# Mutating a nanobody against an HPt domain

The surface covered by this nanobody was a stretch of neighbouring helices on an HPt domain-containing protein from the Terrabacteria group, where small and hydrophobic residues lay among charged ones.

Target sequence: MDREQQVKLNFLEEAEAYYDRMESALLGGRQGDGDASNLDEVLRAAHSIKGGAAMMGFTPLSRVAHRLEDFLKILRARHGLAPLATDLETLLLQGVDSLRRVNQQHRLGRVVEESWLEREVYPPLRH

Starting nanobody: QVQLVESGGGLVQAGGSLRLSCAASGYTDDIQNMGWFRQAPGKEREGVAAMLFYFNTALYADSVKGRFTISRDKGKNTVYLQMDSLKPEDTATYYCAADVWDSDGDGWDHWGQGTQVTVSS

Predicted starting complex, target first:
Amino acid sequence: MDREQQVKLNFLEEAEAYYDRMESALLGGRQGDGDASNLDEVLRAAHSIKGGAAMMGFTPLSRVAHRLEDFLKILRARHGLAPLATDLETLLLQGVDSLRRVNQQHRLGRVVEESWLEREVYPPLRH
Amino acid sequence: QVQLVESGGGLVQAGGSLRLSCAASGYTDDIQNMGWFRQAPGKEREGVAAMLFYFNTALYADSVKGRFTISRDKGKNTVYLQMDSLKPEDTATYYCAADVWDSDGDGWDHWGQGTQVTVSS
Repeated sequence: MDREQQVKLNFLEEAEAYYDRMESALLGGRQGDGDASNLDEVLRAAHSIKGGAAMMGFTPLSRVAHRLEDFLKILRARHGLAPLATDLETLLLQGVDSLRRVNQQHRLGRVVEESWLEREVYPPLRH
Repeated sequence: QVQLVESGGGLVQAGGSLRLSCAASGYTDDIQNMGWFRQAPGKEREGVAAMLFYFNTALYADSVKGRFTISRDKGKNTVYLQMDSLKPEDTATYYCAADVWDSDGDGWDHWGQGTQVTVSS
């Protein structure tokens, strides 16, 4: 196994753990937290993924992370410490699933077109 | 405001090593990622290595994996790039960059002045 193959898998494989951490933060864990605290954790994760994906040349992944980051900033500003409604929590979990879907396309070596993102990834964010 | 200062560049023969340093100052609590980019004459700037602070993980471009190592000093906002087995194609200006909490675009809004690395054959 050469190192080039391991390098590509390591980045995209490690990102799966990042998505798991985001989901755990959204679901509140075992103890009840202020929702603003959990949103801050998810926001920091999205920000780091945006930067890392941009550095590694995964532009579509970086753009989805950027959109999720923007949505999280709006929610934090409007909801403060109040608990999130179930509908908003579901939308955020769908956003994390969008990161996974794009991540998987990169793992398969597929080109992720902007038109695909508009049809398959962004519709939850438009509704 | 964040200020980045690079050091450690120079001229080295192929097969040699250099260690770059980047020290961040100012209000550094907002730094989320730090990394190294490079640009050779006539080429686009490319990412080399990054440290993702929130996840505490390192990322590398395929061209440098196994030869370069990024590390962070936990007590300082300083990152290092250890460059081993250098090749002439590694010749470039190396820039430290930081990605802060309230940055725009792809996040890499803060840049050092750059340090020249020249690898002779």

Structures and binding effects were all predicted by evaluating modelled interfaces, not measured. Numbering runs sequentially along each chain rather than by an antibody scheme. Mutations and numbered positions refer to the binder, while residues written like H47 are the target's unless marked otherwise.

## V to I at position 100, D to F at position 106

These two CDR3 mutations on the binder left predicted binding about flat against the running best, still the starting design. Position 100 hydrogen-bonded to H47 through its backbone, a bond that isoleucine could make just as well. At 106, aspartate had rested against A54, whereas phenylalanine lay against R63. Binder W101 lost touch with R76, and neither mutation was kept.

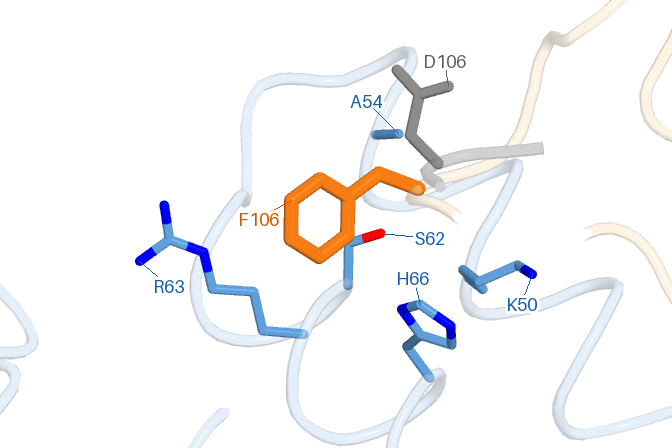
D to F at position 106 near target A54 and R63, with the old side chain gray, the new one orange and target residues blue. Throughout, dashed lines are the polar contacts of just the one model drawn; the text follows the consensus of the predictions, so the two can differ.

## Y to E at position 54, F to L at 55, G to D at 105

This mutant was expected to bind far less avidly than the running best, and no reliable pose emerged. In CDR2, the tyrosine had covered R21, E41, R44 and A45, and the phenylalanine Y18, R21, A45, S48 and I49. The glycine had grazed K50 and H66. Placing glutamate beside E41 might have been costly, but the mutations could not be separated.

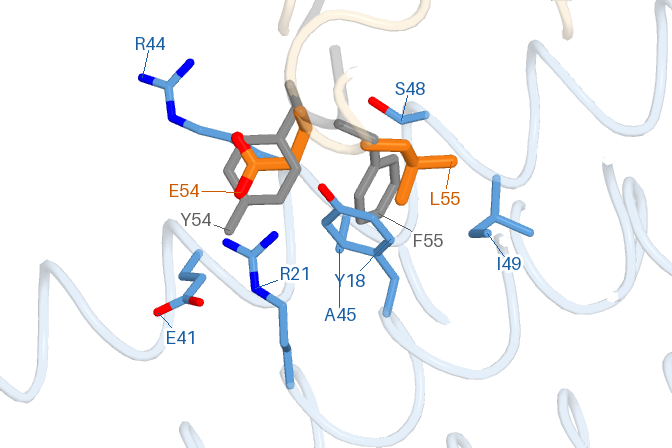
Y to E at position 54 and F to L at 55, with target Y18, R21, E41 and A45.

## F to K at position 55, G to M at 105

Introducing this pair was predicted to lower binding. Lysine kept only Y18 from the phenylalanine's broad footprint, and its charge may have sat poorly near R21. Methionine found no lasting partner. Binder D106 traded A54 for a hydrogen bond to H66, and binder W108 no longer lay against G51.

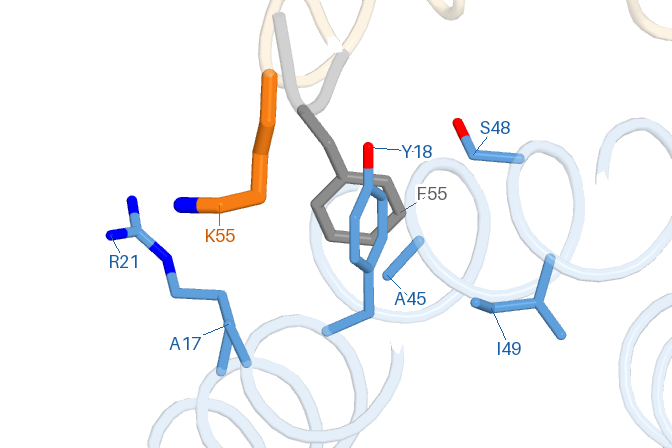
F to K at position 55, with target Y18, R21, A45 and S48.

## L to M at position 52, W to Y at 101

With these mutations, predicted binding was far down against the running best, and the complex could not be modelled with confidence. The leucine had only brushed Y18, S48 and G52, while the tryptophan had spread over L43, R44 and R76. Both swaps were chemically mild, and the old contacts did not explain so large a drop.

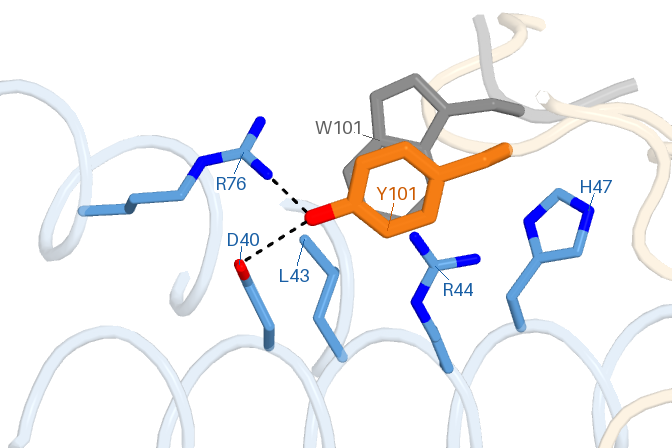
W to Y at position 101, with target L43, R44 and R76.

## D to R at position 99, W to K at 108

This CDR3 mutant was expected to bind much less avidly, with no dependable placement on the target. The aspartate had hydrogen-bonded to H47. The tryptophan had covered G51 and M55 and hydrogen-bonded to the G51 backbone. Glycine leaves a helix exposed enough for a flat ring to settle on it, and flexible cations probably replaced neither interaction, especially with K50 nearby.

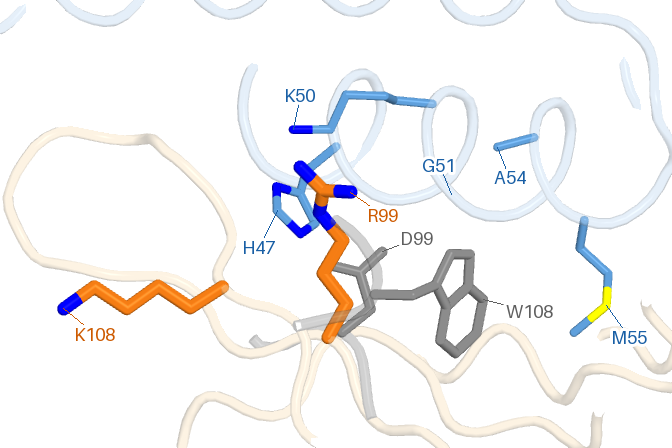
D to R at position 99 and W to K at 108, overlaid on the earlier pose, with target H47, K50, G51 and M55.

## Q to F at position 32, N to D at 33, L to M at 52

Introducing these three was predicted to lower binding sharply and left the pose uncertain. In CDR1, the glutamine had leaned on H47, and the asparagine had skimmed H47, S48 and G51. Added bulk at 32, a charge at 33 or the methionine could each have contributed.

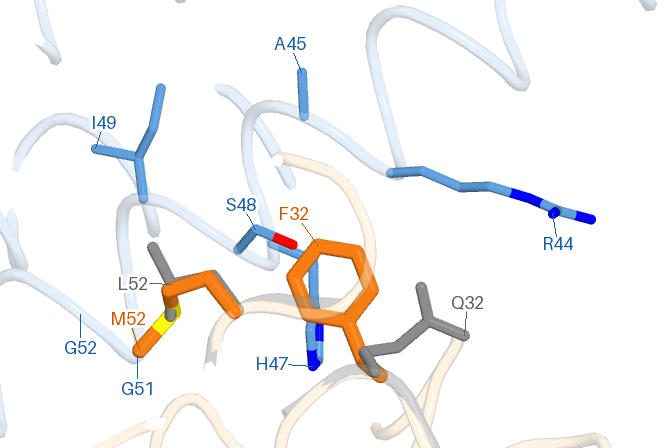
Q to F at position 32 and L to M at 52, overlaid on the earlier pose, with target H47, S48 and G52.

## F to L at position 55

F to L alone on the binder sent predicted binding up, making this the running best. Leucine gave up A45, S48 and I49, kept Y18 and R21, and reached A17. Binder Y54 and T57 also settled against Y18, so the smaller hydrophobe may have let CDR2 close around that ring. The result suggested that leucine had not been the problem in the earlier triple mutant.

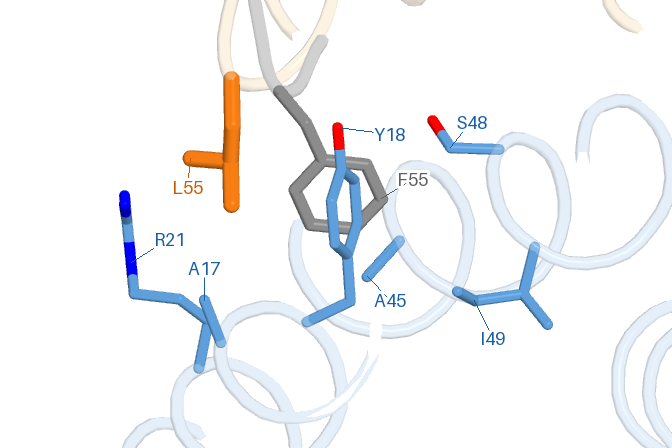
F to L at position 55, with target A17, Y18 and R21.

## Y to L at position 54, W to I at 101, D to E at 102

This mutant was expected to bind more avidly and became the running best. Leucine retained Y18, R44 and A45 while giving up R21 and a hydrogen bond to E41. Isoleucine held L43, R44 and a backbone bond to K73, and exchanged R76 for H47. Where aspartate had hardly reached K73, the longer glutamate formed a salt bridge with R76. Binder S103 gained a backbone bond to K73. No single mutation could be credited.

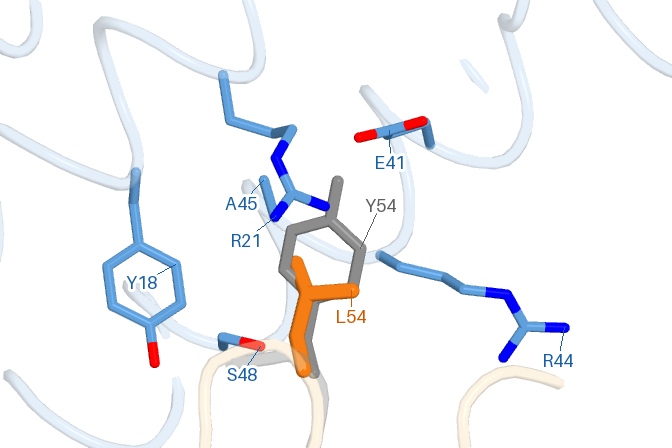
Y to L at position 54, with target Y18, E41, R44 and A45.

## L to S at position 55

Introducing serine was predicted to lower binding. It hydrogen-bonded to R21 but abandoned the leucine's contact with A17 and Y18, and binder S103 lost its bond to K73. An exposed hydrogen bond competes with water, so it was probably poor payment for the lost hydrophobic surface.

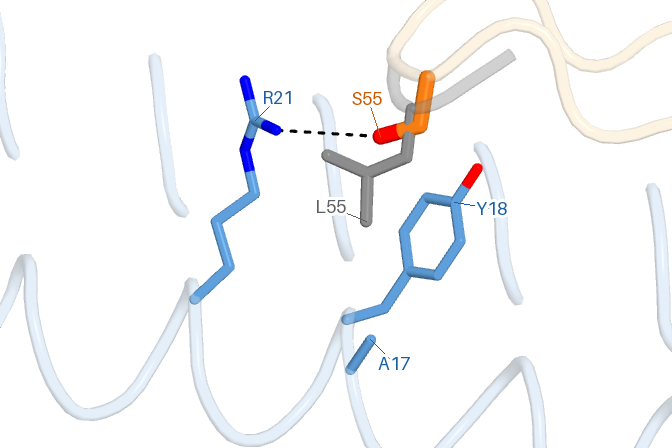
L to S at position 55, with target A17, Y18 and R21.

## G to S at position 107, W to E at 108

These mutations on the binder took predicted binding far down, without a trustworthy pose. The glycine had only just reached K50, though serine might have restricted the loop. Glutamate could neither cover G51 and M55 like the indole ring nor donate its hydrogen bond to the G51 backbone.

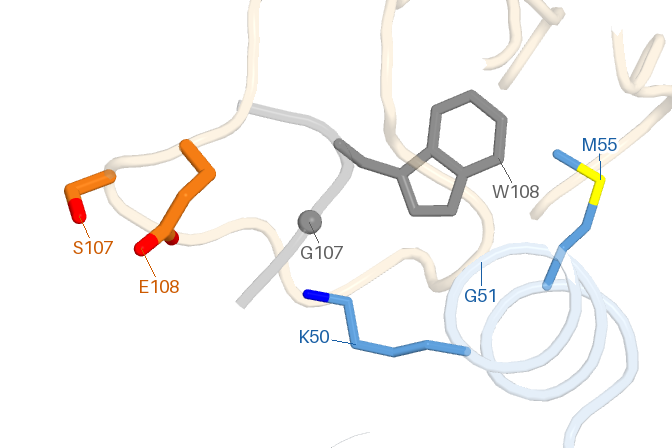
G to S at position 107 and W to E at 108, overlaid on the earlier pose, with target K50, G51 and M55.

## Q to F at position 32, L to Y at 54, W to F at 108

This mutant was expected to bind far less avidly than the running best. Phenylalanine at 32 met R44 and H47 just as glutamine had, and tyrosine recovered R21 and the E41 hydrogen bond. Phenylalanine at 108, lacking the indole NH, lost the G51 bond and scarcely met the target. Binder F37 also left M55, and binder L52 left Y18. The losses made 108 a plausible, though unisolated, cause.

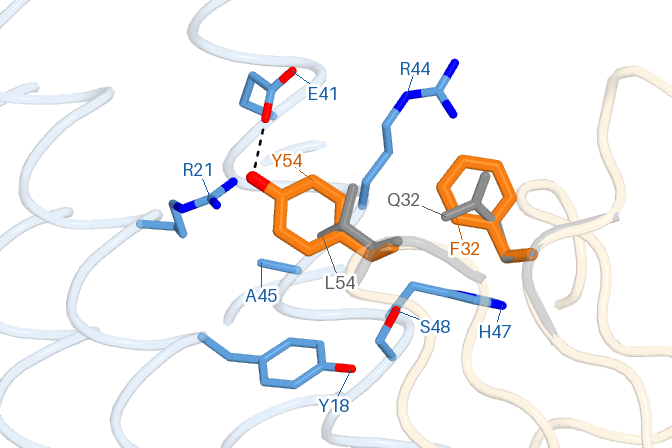
Q to F at position 32 and L to Y at 54, with target R21, E41, R44 and H47.

## N to Y at position 33, A to I at 58

Introducing this pair was predicted to raise binding, and it became the running best. Tyrosine lay against H47, S48 and G51, where asparagine had made only glancing contact, so its ring likely filled a gap. Position 58 had no consistent contact before or after, though an indirect effect remained possible. Binder D104 gained a salt bridge with K73, and binder D106 a hydrogen bond to H66.

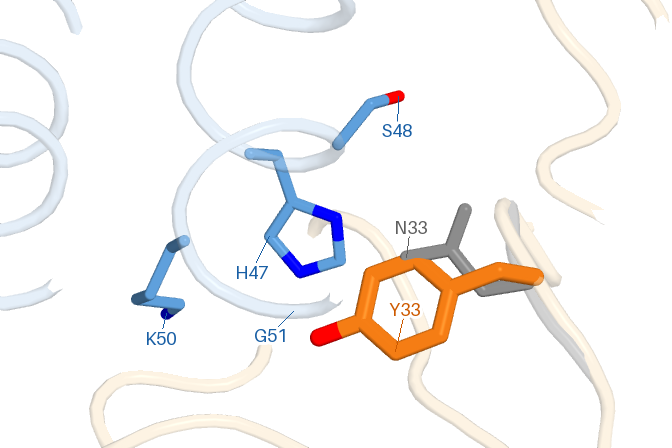
N to Y at position 33, with target H47, S48 and G51.

## D to W at position 104

D to W on the binder left predicted binding essentially flat, and it was not kept. The backbone bond to H66 survived, while the K73 salt bridge gave way to ring contact with D70 and K73. The two kinds of interaction apparently had similar value.

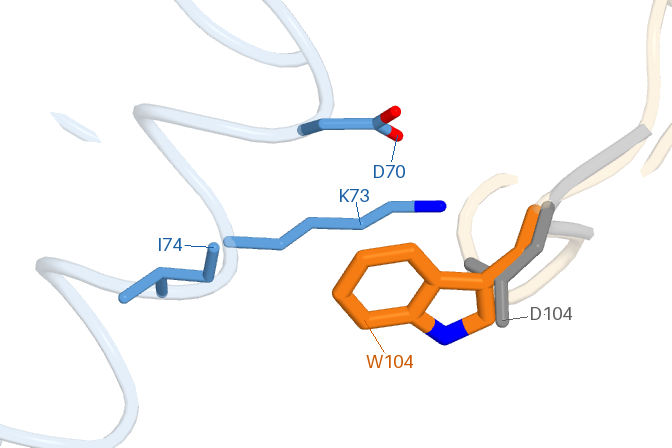
D to W at position 104, with target D70 and K73.

## L to F at position 54

The phenylalanine mutant was expected to bind about as well as the running best, which stayed unchanged. The ring added R21 and E41 to the leucine's partners, but binder L52 lost Y18. A wider footprint brought no evident gain.

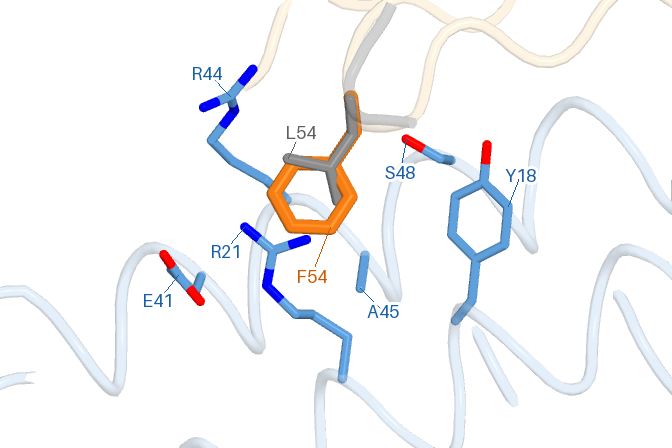
L to F at position 54, with target Y18, R21, E41 and R44.

## L to M at position 52, L to Y at 54, W to F at 108

Introducing these three was predicted to lower binding. Methionine touched S48 in place of Y18 and G52, and binder T57 lost E14. Tyrosine hydrogen-bonded to both the side chain and backbone of E41, but phenylalanine again lost the G51 bond and only skimmed G51 and M55. The polar gains seemingly could not offset those losses.

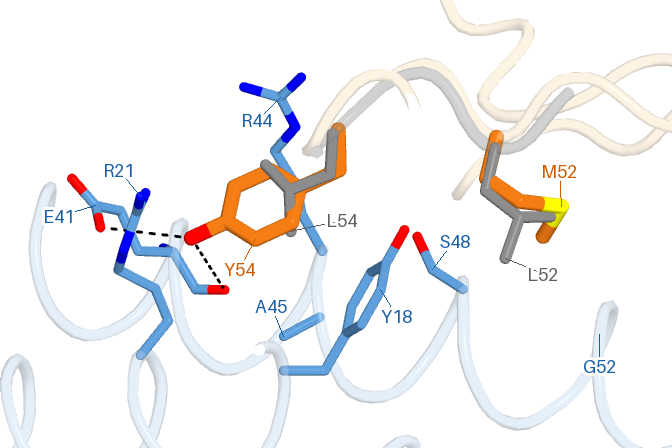
L to M at position 52 and L to Y at 54, with target Y18, E41, S48 and G52.

## Y to F at position 33, L to I at 55, D to T at 99

These mutations on the binder brought predicted binding far down, with no convincing pose. Position 33 had covered H47, S48 and G51, and 55 had covered A17 and Y18. Both received conservative replacements, so disturbing the aspartate's hydrogen bond to H47 was a reasonable suspect, although the missing hydroxyl or altered branching could also have mattered.

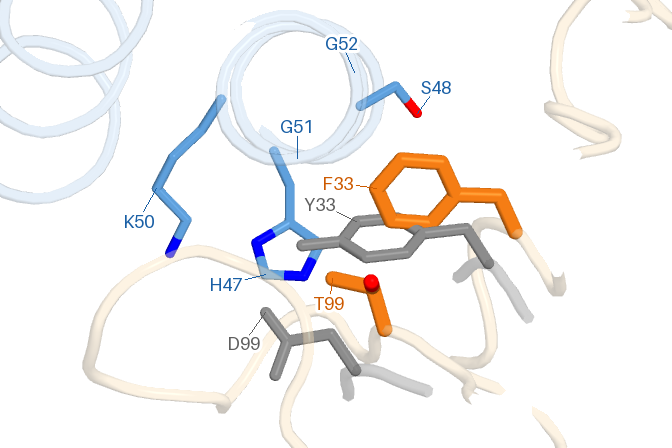
Y to F at position 33 and D to T at 99, with target H47, S48 and G51.

## T to F at position 57, S to E at 103, D to Y at 106

This mutant was expected to bind much less avidly, and its placement was unresolved. Threonine had nestled against E14 and Y18 and hydrogen-bonded to Y18, which a phenylalanine side chain cannot do. Serine had bonded to K73 through its backbone, and aspartate to H66. Crowding at 57 was plausible, particularly since a ring at 106 had been tolerated in an earlier design.

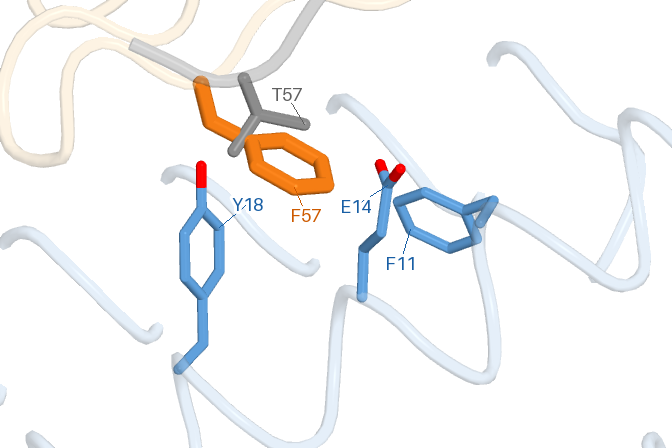
T to F at position 57, with target F11, E14 and Y18.

## The overall best design

The best design carried binder Y33, L54, L55, I58, I101 and E102. It was predicted to bind far better than the start, with a confidently modelled interface, although the salt bridge from position 102 to R76 was not among its final contacts.

Final sequence: QVQLVESGGGLVQAGGSLRLSCAASGYTDDIQYMGWFRQAPGKEREGVAAMLFLLNTILYADSVKGRFTISRDKGKNTVYLQMDSLKPEDTATYYCAADVIESDGDGWDHWGQGTQVTVSS

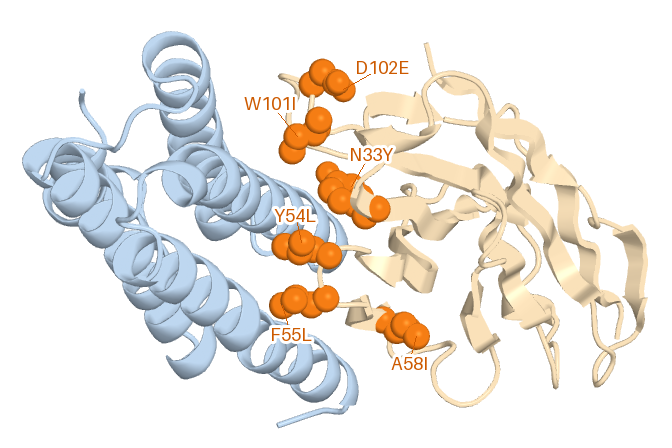
The final complex, with the target pale blue, the binder pale orange and side chains that differ from the start as orange spheres.

## What this target wants from a binder

Around Y18, the predictions favored compact hydrophobes. Leucine at 55 was the one gain traced to a single mutation, beating phenylalanine and serine. It worked alongside leucine at 52, leucine or phenylalanine at 54, and a hydrogen-bonding threonine at 57.

Along the helix from L43 to M55, they favored designs with tyrosine at 33, aspartate at 99 bonded to H47, isoleucine at 101, and tryptophan at 108 covering G51 and M55 while bonding to the backbone. Toward H66 and K73, backbone hydrogen bonds from positions 103 to 105 carried much of the contact, and 104 accepted either an acid or a large ring.

The predictions argued against polar or charged side chains at 55. Every mutant that replaced position 99 or 108, or put methionine at 52, also fared worse, although those mutations always came in combination with others.